The target is a response regulator receiver protein from Aureimonas sp. AU4, and the binder is a nanobody.

Target sequence: MTTNDVLKNAADSPIAGKRVLIAEDDFYIAADLAYAFEREGAVVVGPLSTLAEGVAAASSGNPLDGAVLDINLFGERTYPLVDMLRERGVPCVLATGYGRSAIPILYQHIPHHQKPFDSQAVIASLFG

Starting nanobody: EVQLVESGGGLVQAGGSLRLSCVASGITSSFKNVAWYRQPPGNERDWVATILDDIEAYADSVKGRFTVSRDNAKNTLYLQMNSLEPEDTATYYCWDPKEKIWGQGTLVTVSS

Predicted starting complex, target first:
């Protein structure tokens, strides 16, 4: 009964079944994001903590419906990964400690959530 | 007109090594995001490795055995394949996602 209730609630969400890449190197933030998406019925790819892991996920050809990306993963800027995902048509949002002014002009049109953020707001900006 | 040409394939015994090359010609002003894929006999193409700027990424099945690299001066992508296994038998293709082009492929056969 409890398990069936969880599956029912997930199936009612507009993001149920959506595959979402999460790239975040902070364990607690990554866990919070993953939990929020999974509670809505999304399938989380990751959370991944390195840029190389993100490139591997984006390269694999597996379906992705969206991505939540920190700007910096252990000192590596994620903008090349953003470009790769956008070329695939995968919507992206940035969830980072940096403010908008630290984001290059070329990427300032991407929805941006500065830490600390509400994971539900991140979901809404990615899907709706 | 952009073209990708792979070479270096052949027959090799298990445990052996091969180095594949993919040479790009034409307008390839950004040969910075390029990848290797492989198609085993009777199967779909599978991702093998990608180089994106200076970031290297590998499929789990090849990590530690394969190394991707790039020579920007020669517009050449390399795949060094070590400790080859029969399961590595496939036609290997390079892929440029920006130009949306594949190479013609080079056959690698690994015998036991």
């Amino acid at each position: 009964m409890t398990t069936n209730d969880v599956l029912k609630n997930a199936a009612d969400s507009p993001i149920a079944g959506k595959r979402v890449l999460i790239a975040e190197d902070d364990f607690y933030i990554a866990a919070d994001l993953a939990y929020a998406f999974e509670r809505e019925g999304a399938v989380v790819v990751g959370p991944l903590s390195t840029l190389a892991e993100g490139v591997a996920a984006a390269s694999s050809g597996n379906p992705l419906d969206g991505a939540v990306l920190d700007i910096n993963l252990f000192g590596e800027r994620t903008y090349p990964l953003v470009d790769m995902l956008r070329e695939r048509g995968v919507p992206c949002v940035l969830a980072t400690g940096y403010g908008r002014s630290a984001i290059p002009i070329l990427y300032q049109h991407i929805p941006h959530h500065q830490k600390p953020f509400d994971s539900q707001a991140v979901i809404a900006s990615l899907f709706g | 007109e952009v073209q990708l040409v792979e070479s270096g394939g052949g027959l090799v015994q298990a445990g052996g090594s091969l180095r594949l090359s993919c040479v790009a010609s034409g307008i390839t002003s950004s040969f910075k995001n390029v990848a290797w894929y492989r198609q085993p006999p009777g199967n779909e193409r599978d991702w093998v490795a990608t180089i994106l700027d200076d970031i290297e990424a590998y499929a789990d099945s090849v990590k530690g055995r394969f190394t991707v690299s790039r020579d920007n001066a020669k517009n050449t992508l390399y795949l060094q394949m070590n400790s080859l296994e029969p399961e590595d038998t496939a036609t290997y293709y390079c892929w440029d996602p920006k130009e949306k082009i594949w190479g013609q492929g080079t056959l690698v056969t690994v015998s036991s």

The site lies across two helical stretches of the target. One contributes L51, A52, V55, A56, A58, S59 and S60 and leads into a loop at G61, while the other contributes P80, D83, M84, E87 and R88. Numbering is sequential along each chain and follows no antibody scheme. The structures are computed, and every effect comes from a model's assessment of the interface, with no experiment to confirm it.

The starting nanobody engages through its framework and CDR2. Framework Y37 hydrogen bonds to the backbone of target S59, and W47 lies against target A56, S59 and S60. In CDR2, T50 touches target V55 and hydrogen bonds to S59, L52 meets target P80, I55 covers target L51 and A52, and A57 rests on target V55 and A56.

## Variant 1: CDR2 positions 52, 53 and 55

L52F+D53G+I55F gives a much higher predicted affinity than the starting design. Binder position 52 trades target P80 for D83, M84 and E87, while F55 keeps target L51 and exchanges A52 for V55 and P80. Binder D53 only grazes the target, and the glycine has no lasting contact.

The pose shifts, bringing binder W95 against target S60 and into a hydrogen bond with the S59 backbone. Binder W47 leaves both serines, and binder A57 leaves target A56. The two phenyl rings plausibly span the helices better than the smaller aliphatic side chains, though no edit is tested alone. All three carry forward.

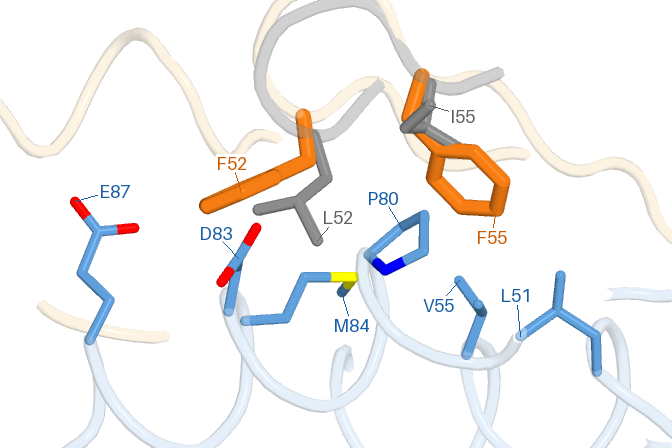
L52F and I55F beside target L51, V55, P80, D83, M84 and E87, with the old binder laid onto the new pose, old side chains gray, new ones orange and target residues blue. In every panel, a dashed line is a polar contact in that particular model; the discussion ignores those that don't recur across predictions.

## Variant 2: CDR3 position 97

With P97I, predicted affinity is higher. The proline scarcely reaches target S59, whereas isoleucine sits against it, although binder W95 loses its contact with target S60. A larger branched side chain may fill this space better, or removing proline may let the loop adjust. I97 joins the best design so far.

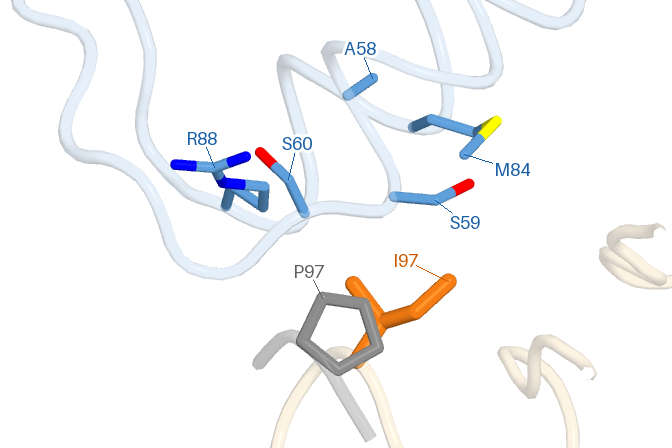
P97I among target A58, S59, S60, M84 and R88.

## Variant 3: CDR1 and CDR3

N33K+I97N+K100L lowers predicted affinity sharply, and the nanobody can no longer be placed reliably. The edits replace a hydrogen bond partner of target E87 (N33), the side chain resting on target S59 (I97) and a lysine at the fringe of target G61. Making position 97 polar is one possible cause. None of the edits is kept.

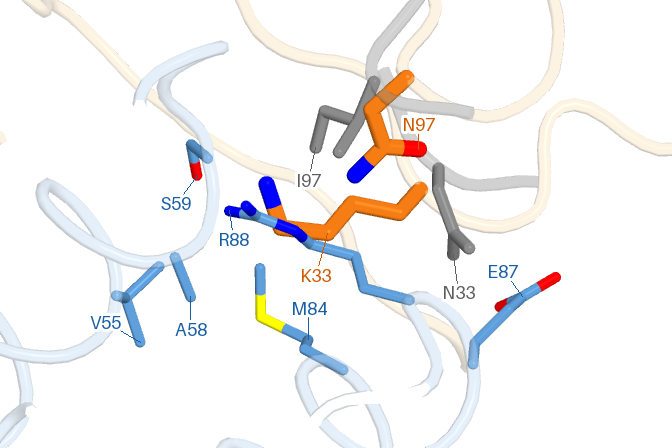
I97N and N33K, laid onto the earlier pose, with target V55, A58, S59, M84, E87 and R88.

## Variant 4: CDR1 and CDR2

For N33V+A35H+F52I+F55L, predicted affinity is much lower than for the best design so far. No trustworthy pose emerges, so only the old contacts offer clues. Both rings that lie across the target helices become smaller aliphatic groups, valine cannot supply the side-chain hydrogen bond to target E87, and histidine adds bulk near target S59. Any of these could contribute.

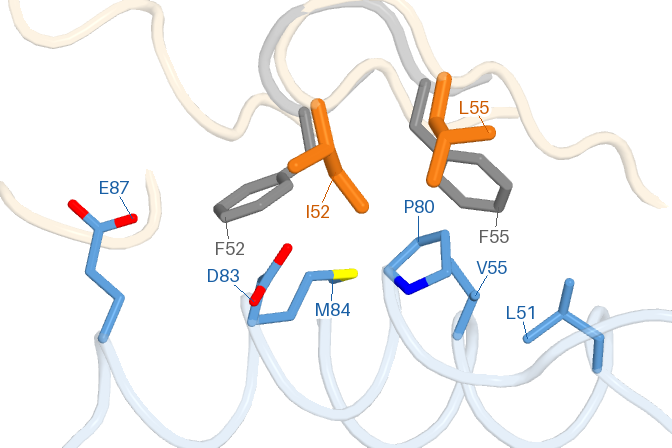
F52I and F55L, laid onto the earlier pose, with target L51, V55, P80, D83, M84 and E87.

## Variant 5: CDR2 and CDR3

T50N+F52L+W95E+K98L has lower predicted affinity and is set aside. The nanobody adopts a different pose, without the hydrogen bonds from its T50 and W95 to target S59. Binder L52 now meets target V45 and L48, binder L98 meets target V44, N50 makes only glancing contact and E95 has no regular partner. These new hydrophobic contacts apparently do not make up for the old ones.

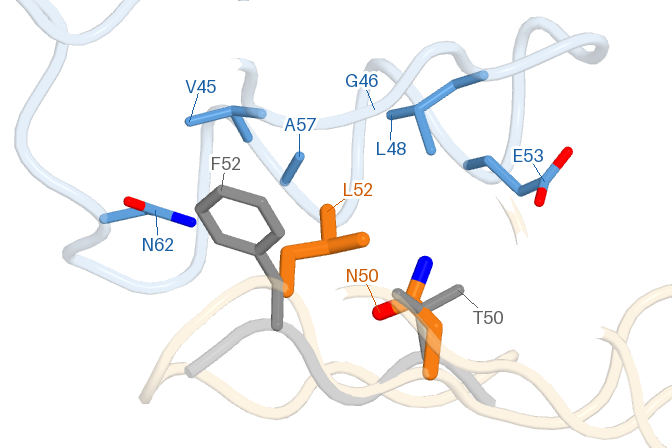
F52L and T50N, with the old binder laid onto the new pose, near target V45, G46, L48, E53, A57 and N62.

## Variant 6: CDR3 position 100

K100R leaves predicted affinity essentially unchanged. Lysine only brushes target G61, while arginine lies against it and hydrogen bonds to its backbone. An extra bond need not bring a net gain, perhaps because at the rim of an interface it merely replaces a bond to water. The design keeps K100.

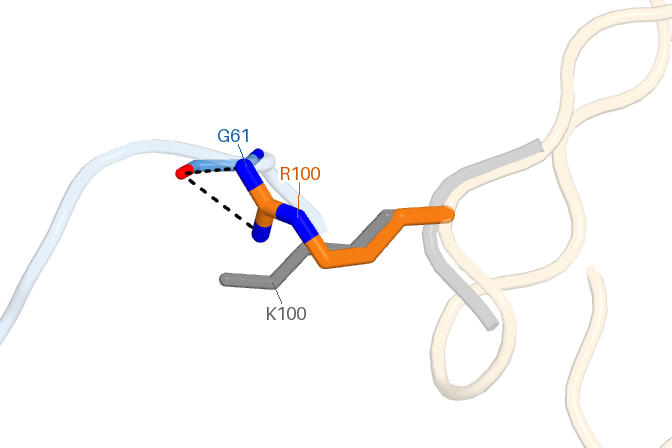
K100R beside target G61.

## Variant 7: Positions 33, 50, 52 and 55

N33L+T50N+F52M+F55I brings a large drop in predicted affinity, and the pose is uncertain. Methionine and isoleucine are hydrophobic but lack the flat faces that binder F52 and F55 present to the helices. The residues that hydrogen bond to target E87 and S59 change too, so the loss cannot be assigned to the rings alone.

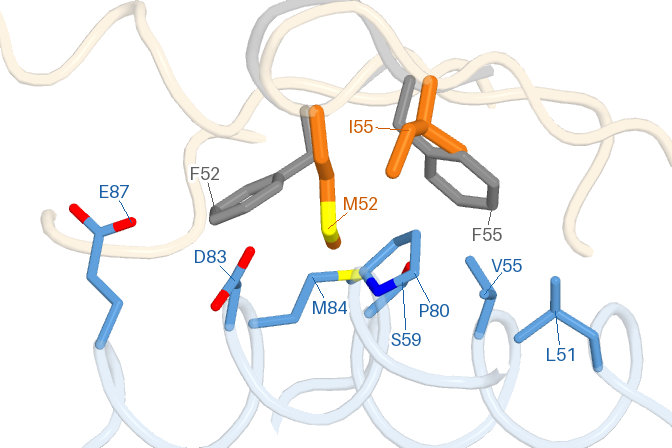
F52M and F55I, laid onto the earlier pose, with target L51, V55, S59, P80, D83, M84 and E87.

## Variant 8: CDR1 position 35

A35P alone makes predicted affinity much lower. The contacts do not explain this, since proline touches target S59 more fully than alanine does. Proline lacks a backbone NH and restricts backbone angles, so it may distort the strand that supports the binding face. A35 stays.

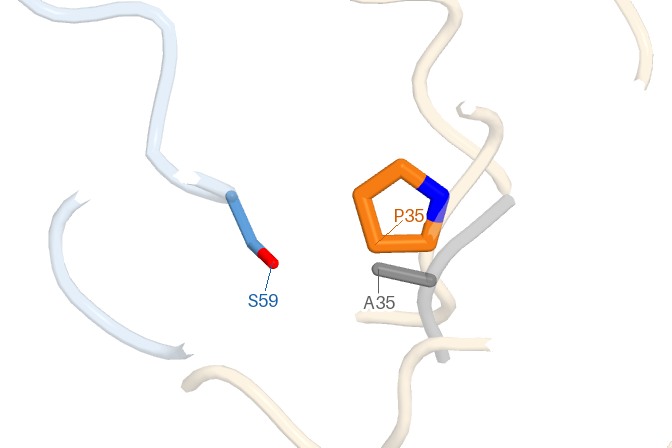
A35P beside target S59.

## Variant 9: All three CDRs

With N33A+E56T+E99N+K100R, predicted affinity is higher. Binder A33 gives up the hydrogen bond to target E87, R100 gains contact and a backbone hydrogen bond with target G61, and binder positions 56 and 99 have no stable contact before or after.

Since K100R alone is neutral, the gain probably involves the other edits. Removing two negative charges might suit a site that includes the acidic D83 and E87, but the contacts do not establish this. All four edits pass into the best design so far.

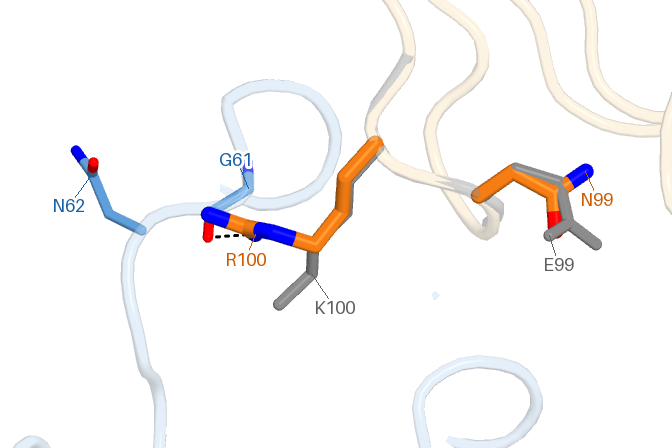
K100R and E99N with target G61 and N62.

## Variant 10: Positions 52, 55, 97 and 100

F52P+F55L+I97M+R100N lowers predicted affinity greatly and yields no reliable pose. All four replaced residues touch the target, together reaching both helices and G61. Proline cannot cover the surface that phenylalanine does and may also bend CDR2, though its share of the loss is unknown.

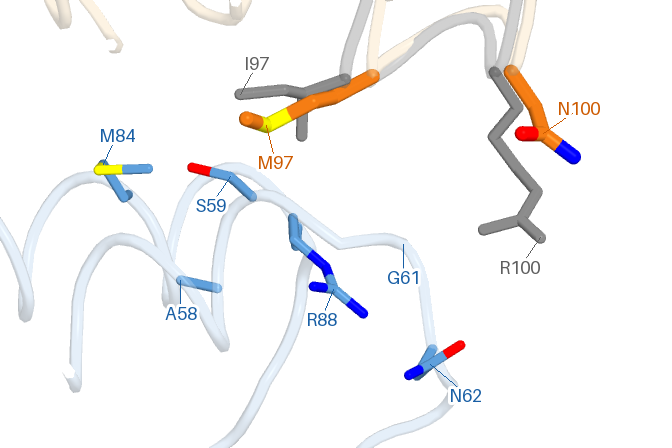
I97M and R100N, laid onto the earlier pose, with target A58, S59, G61, N62, M84 and R88.

## Variant 11: CDR3 position 95

W95M gives a lower predicted affinity. Tryptophan hydrogen bonds to the backbone of target S59, whereas methionine only skims S59 and S60. A salt bridge between binder K98 and target E87, present in the best design so far, also disappears. The indole probably serves as both a hydrogen bond donor and a rigid support for CDR3, and methionine offers neither. W95 is retained.

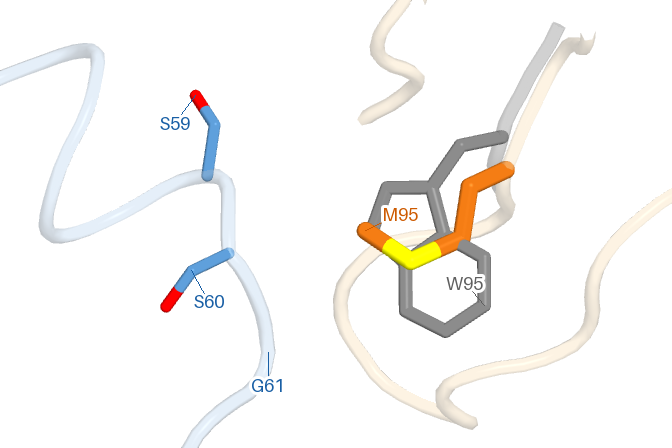
W95M with target S59, S60 and G61.

## Variant 12: Positions 35, 55 and 95

Under A35T+F55I+W95Q, predicted affinity falls steeply and the placement becomes unreliable. The binder loses its ring against target L51, V55 and P80, along with its indole at target S59, and position 35 gains a branched side chain. The drop exceeds that of W95M, which suggests a cost from the other two edits, although glutamine might simply fit worse than methionine.

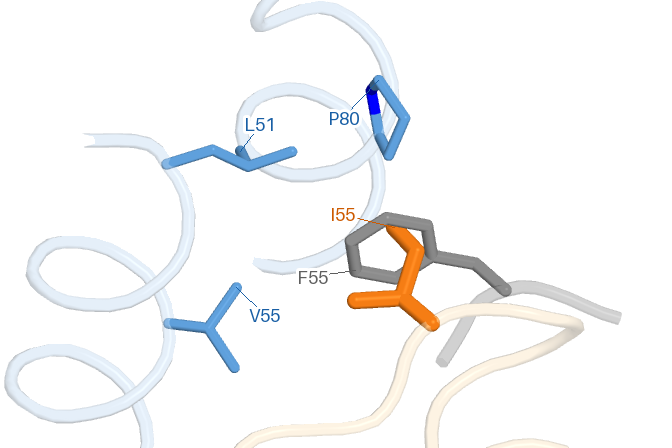
F55I with target L51, V55 and P80.

## Variant 13: Positions 32, 52, 57 and 58

K32A+F52R+A57Y+Y58I has much lower predicted affinity, with no dependable pose. Arginine might seem a natural partner for target D83 and E87, but binder F52 also covers target M84, and acidic side chains have carbon stems on which a ring can rest. Tyrosine may also crowd the spot where binder A57 meets target V55. Binder K32 and Y58 have little contact to lose.

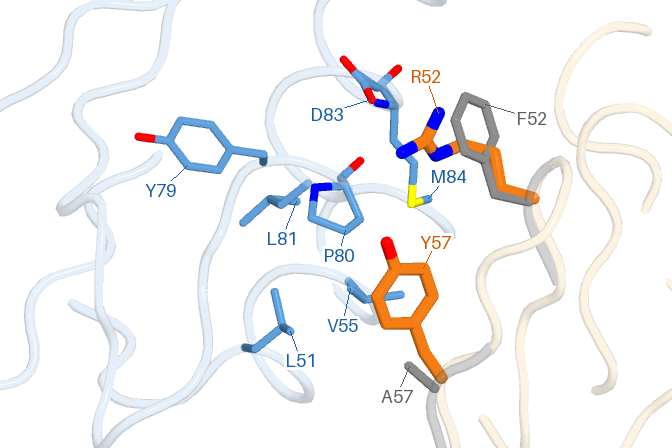
F52R and A57Y, laid onto the earlier pose, with target L51, V55, Y79, P80, L81, D83 and M84.

## Variant 14: Positions 28, 31, 52 and 98

T28I+F31L+F52L+K98R sends predicted affinity far lower, and the pose is unresolved. Binder T28 and F31 have no regular target contact, and arginine preserves the charge that K98 offers target E87. Suspicion therefore falls on the lost ring at position 52, although F31 could matter for the shape of CDR1.

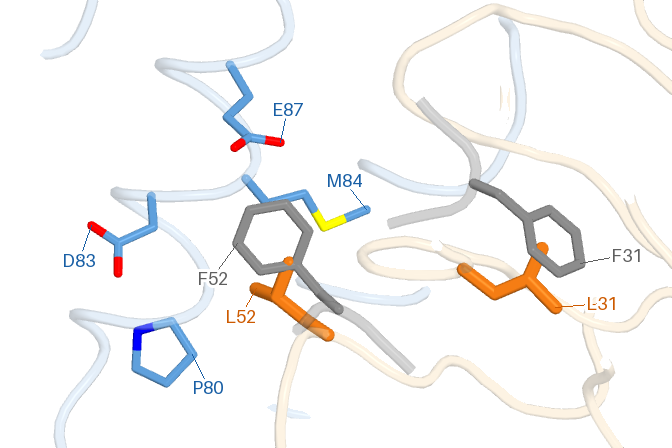
F52L and F31L with target P80, D83, M84 and E87.

## Variant 15: Methionine at position 50

The single edit T50M makes predicted affinity much lower, and the model cannot settle on a pose. In the best design so far, binder T50 touches target V55 and M84, one from each helix, and hydrogen bonds to target S59. Methionine is longer and has no hydroxyl, so it probably overfills this central space while forfeiting the bond.

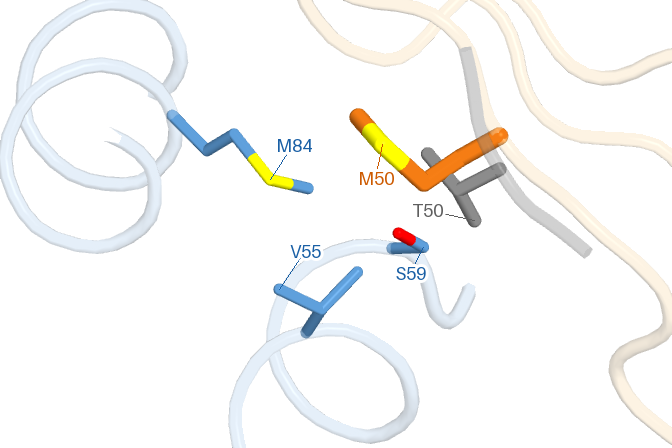
T50M with target V55, S59 and M84.

## Variant 16: CDR3 position 98

With K98P, predicted affinity holds about level. The salt bridge to target E87 is gone and proline finds no steady partner, which suggests that this charge pair contributes little overall. Proline is tolerated here, unlike at binder position 35, perhaps because the loop accommodates its geometry. The edit is not carried forward.

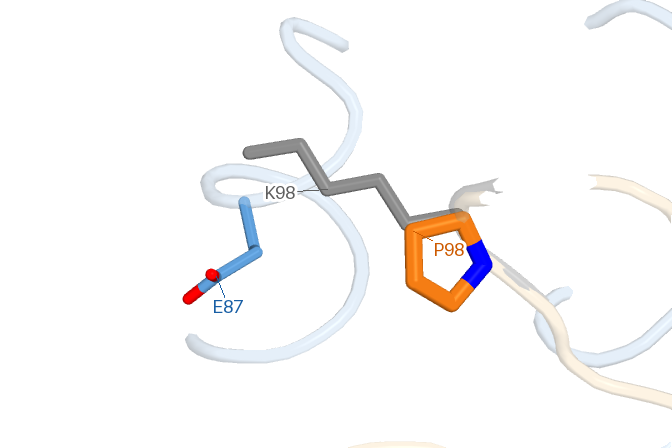
K98P beside target E87.

## Variant 17: Positions 35, 52 and 95

A35Y+F52H+W95S produces a far lower predicted affinity and no credible pose. Histidine keeps a ring at binder position 52, but a smaller, more polar one that may suit target M84 less well. Near target S59, a small binder residue becomes large and a large one small. These effects cannot be separated.

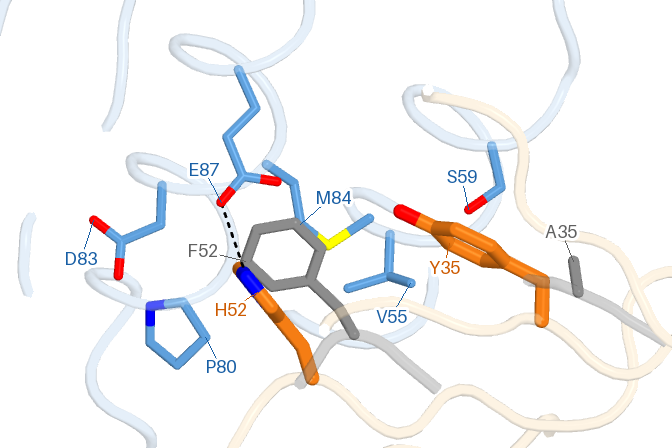
F52H and A35Y with target V55, S59, P80, D83, M84 and E87.

## Variant 18: Histidine at position 50

T50H lowers predicted affinity by a wide margin and leaves the pose in doubt. Histidine can form hydrogen bonds, yet it fares much as methionine does. Taken together, the two single edits suggest that the space between target V55, S59 and M84 calls for threonine's compact shape, and that polarity alone is not enough.

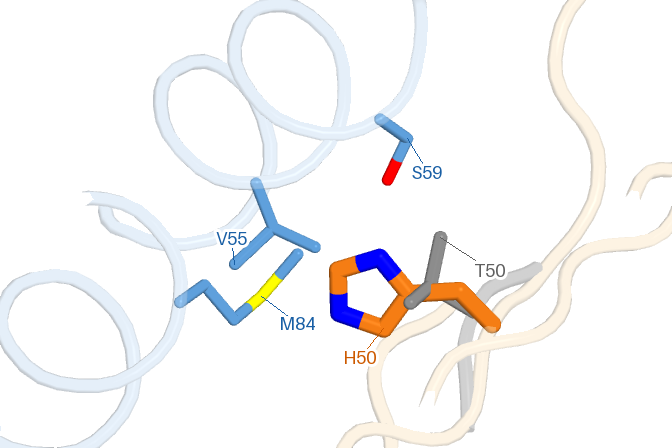
T50H, laid onto the earlier pose, with target V55, S59 and M84.

## What the predictions favor

The best design overall is variant 9, which carries L52F+D53G+I55F, P97I and N33A+E56T+E99N+K100R. Its predicted affinity is much higher than that of the starting nanobody, and its interface is modelled with confidence.

Final nanobody: EVQLVESGGGLVQAGGSLRLSCVASGITSSFKAVAWYRQPPGNERDWVATIFGDFTAYADSVKGRFTVSRDNAKNTLYLQMNSLEPEDTATYYCWDIKNRIWGQGTLVTVSS

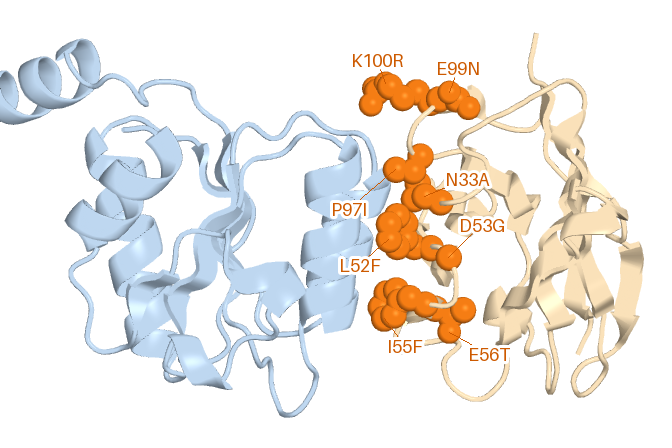
The whole final complex, with the target pale blue, the binder pale orange and side chains that differ from the start as orange spheres.

The predictions favor a CDR2 that bridges both helices, with F52 on target D83, M84 and E87, F55 on target L51, V55 and P80, and a compact T50 that touches target V55 and M84 while hydrogen bonding to S59. Single edits support T50, whereas the case for the phenylalanines rests on combined edits. Alongside them, binder A57 meets target V55, framework W47 covers target A52 and A56, and framework Y37 hydrogen bonds to the backbone of target S60.

In CDR3, they favor tryptophan at 95 and isoleucine at 97, both directed at target S59. The peripheral polar contacts, from binder K98 to target E87 and binder R100 to target G61, appear optional. The changes to avoid, as far as the predictions go, are bulk at binder position 50, proline at 35, loss of the indole at 95, and combinations that remove either phenylalanine from 52 or 55.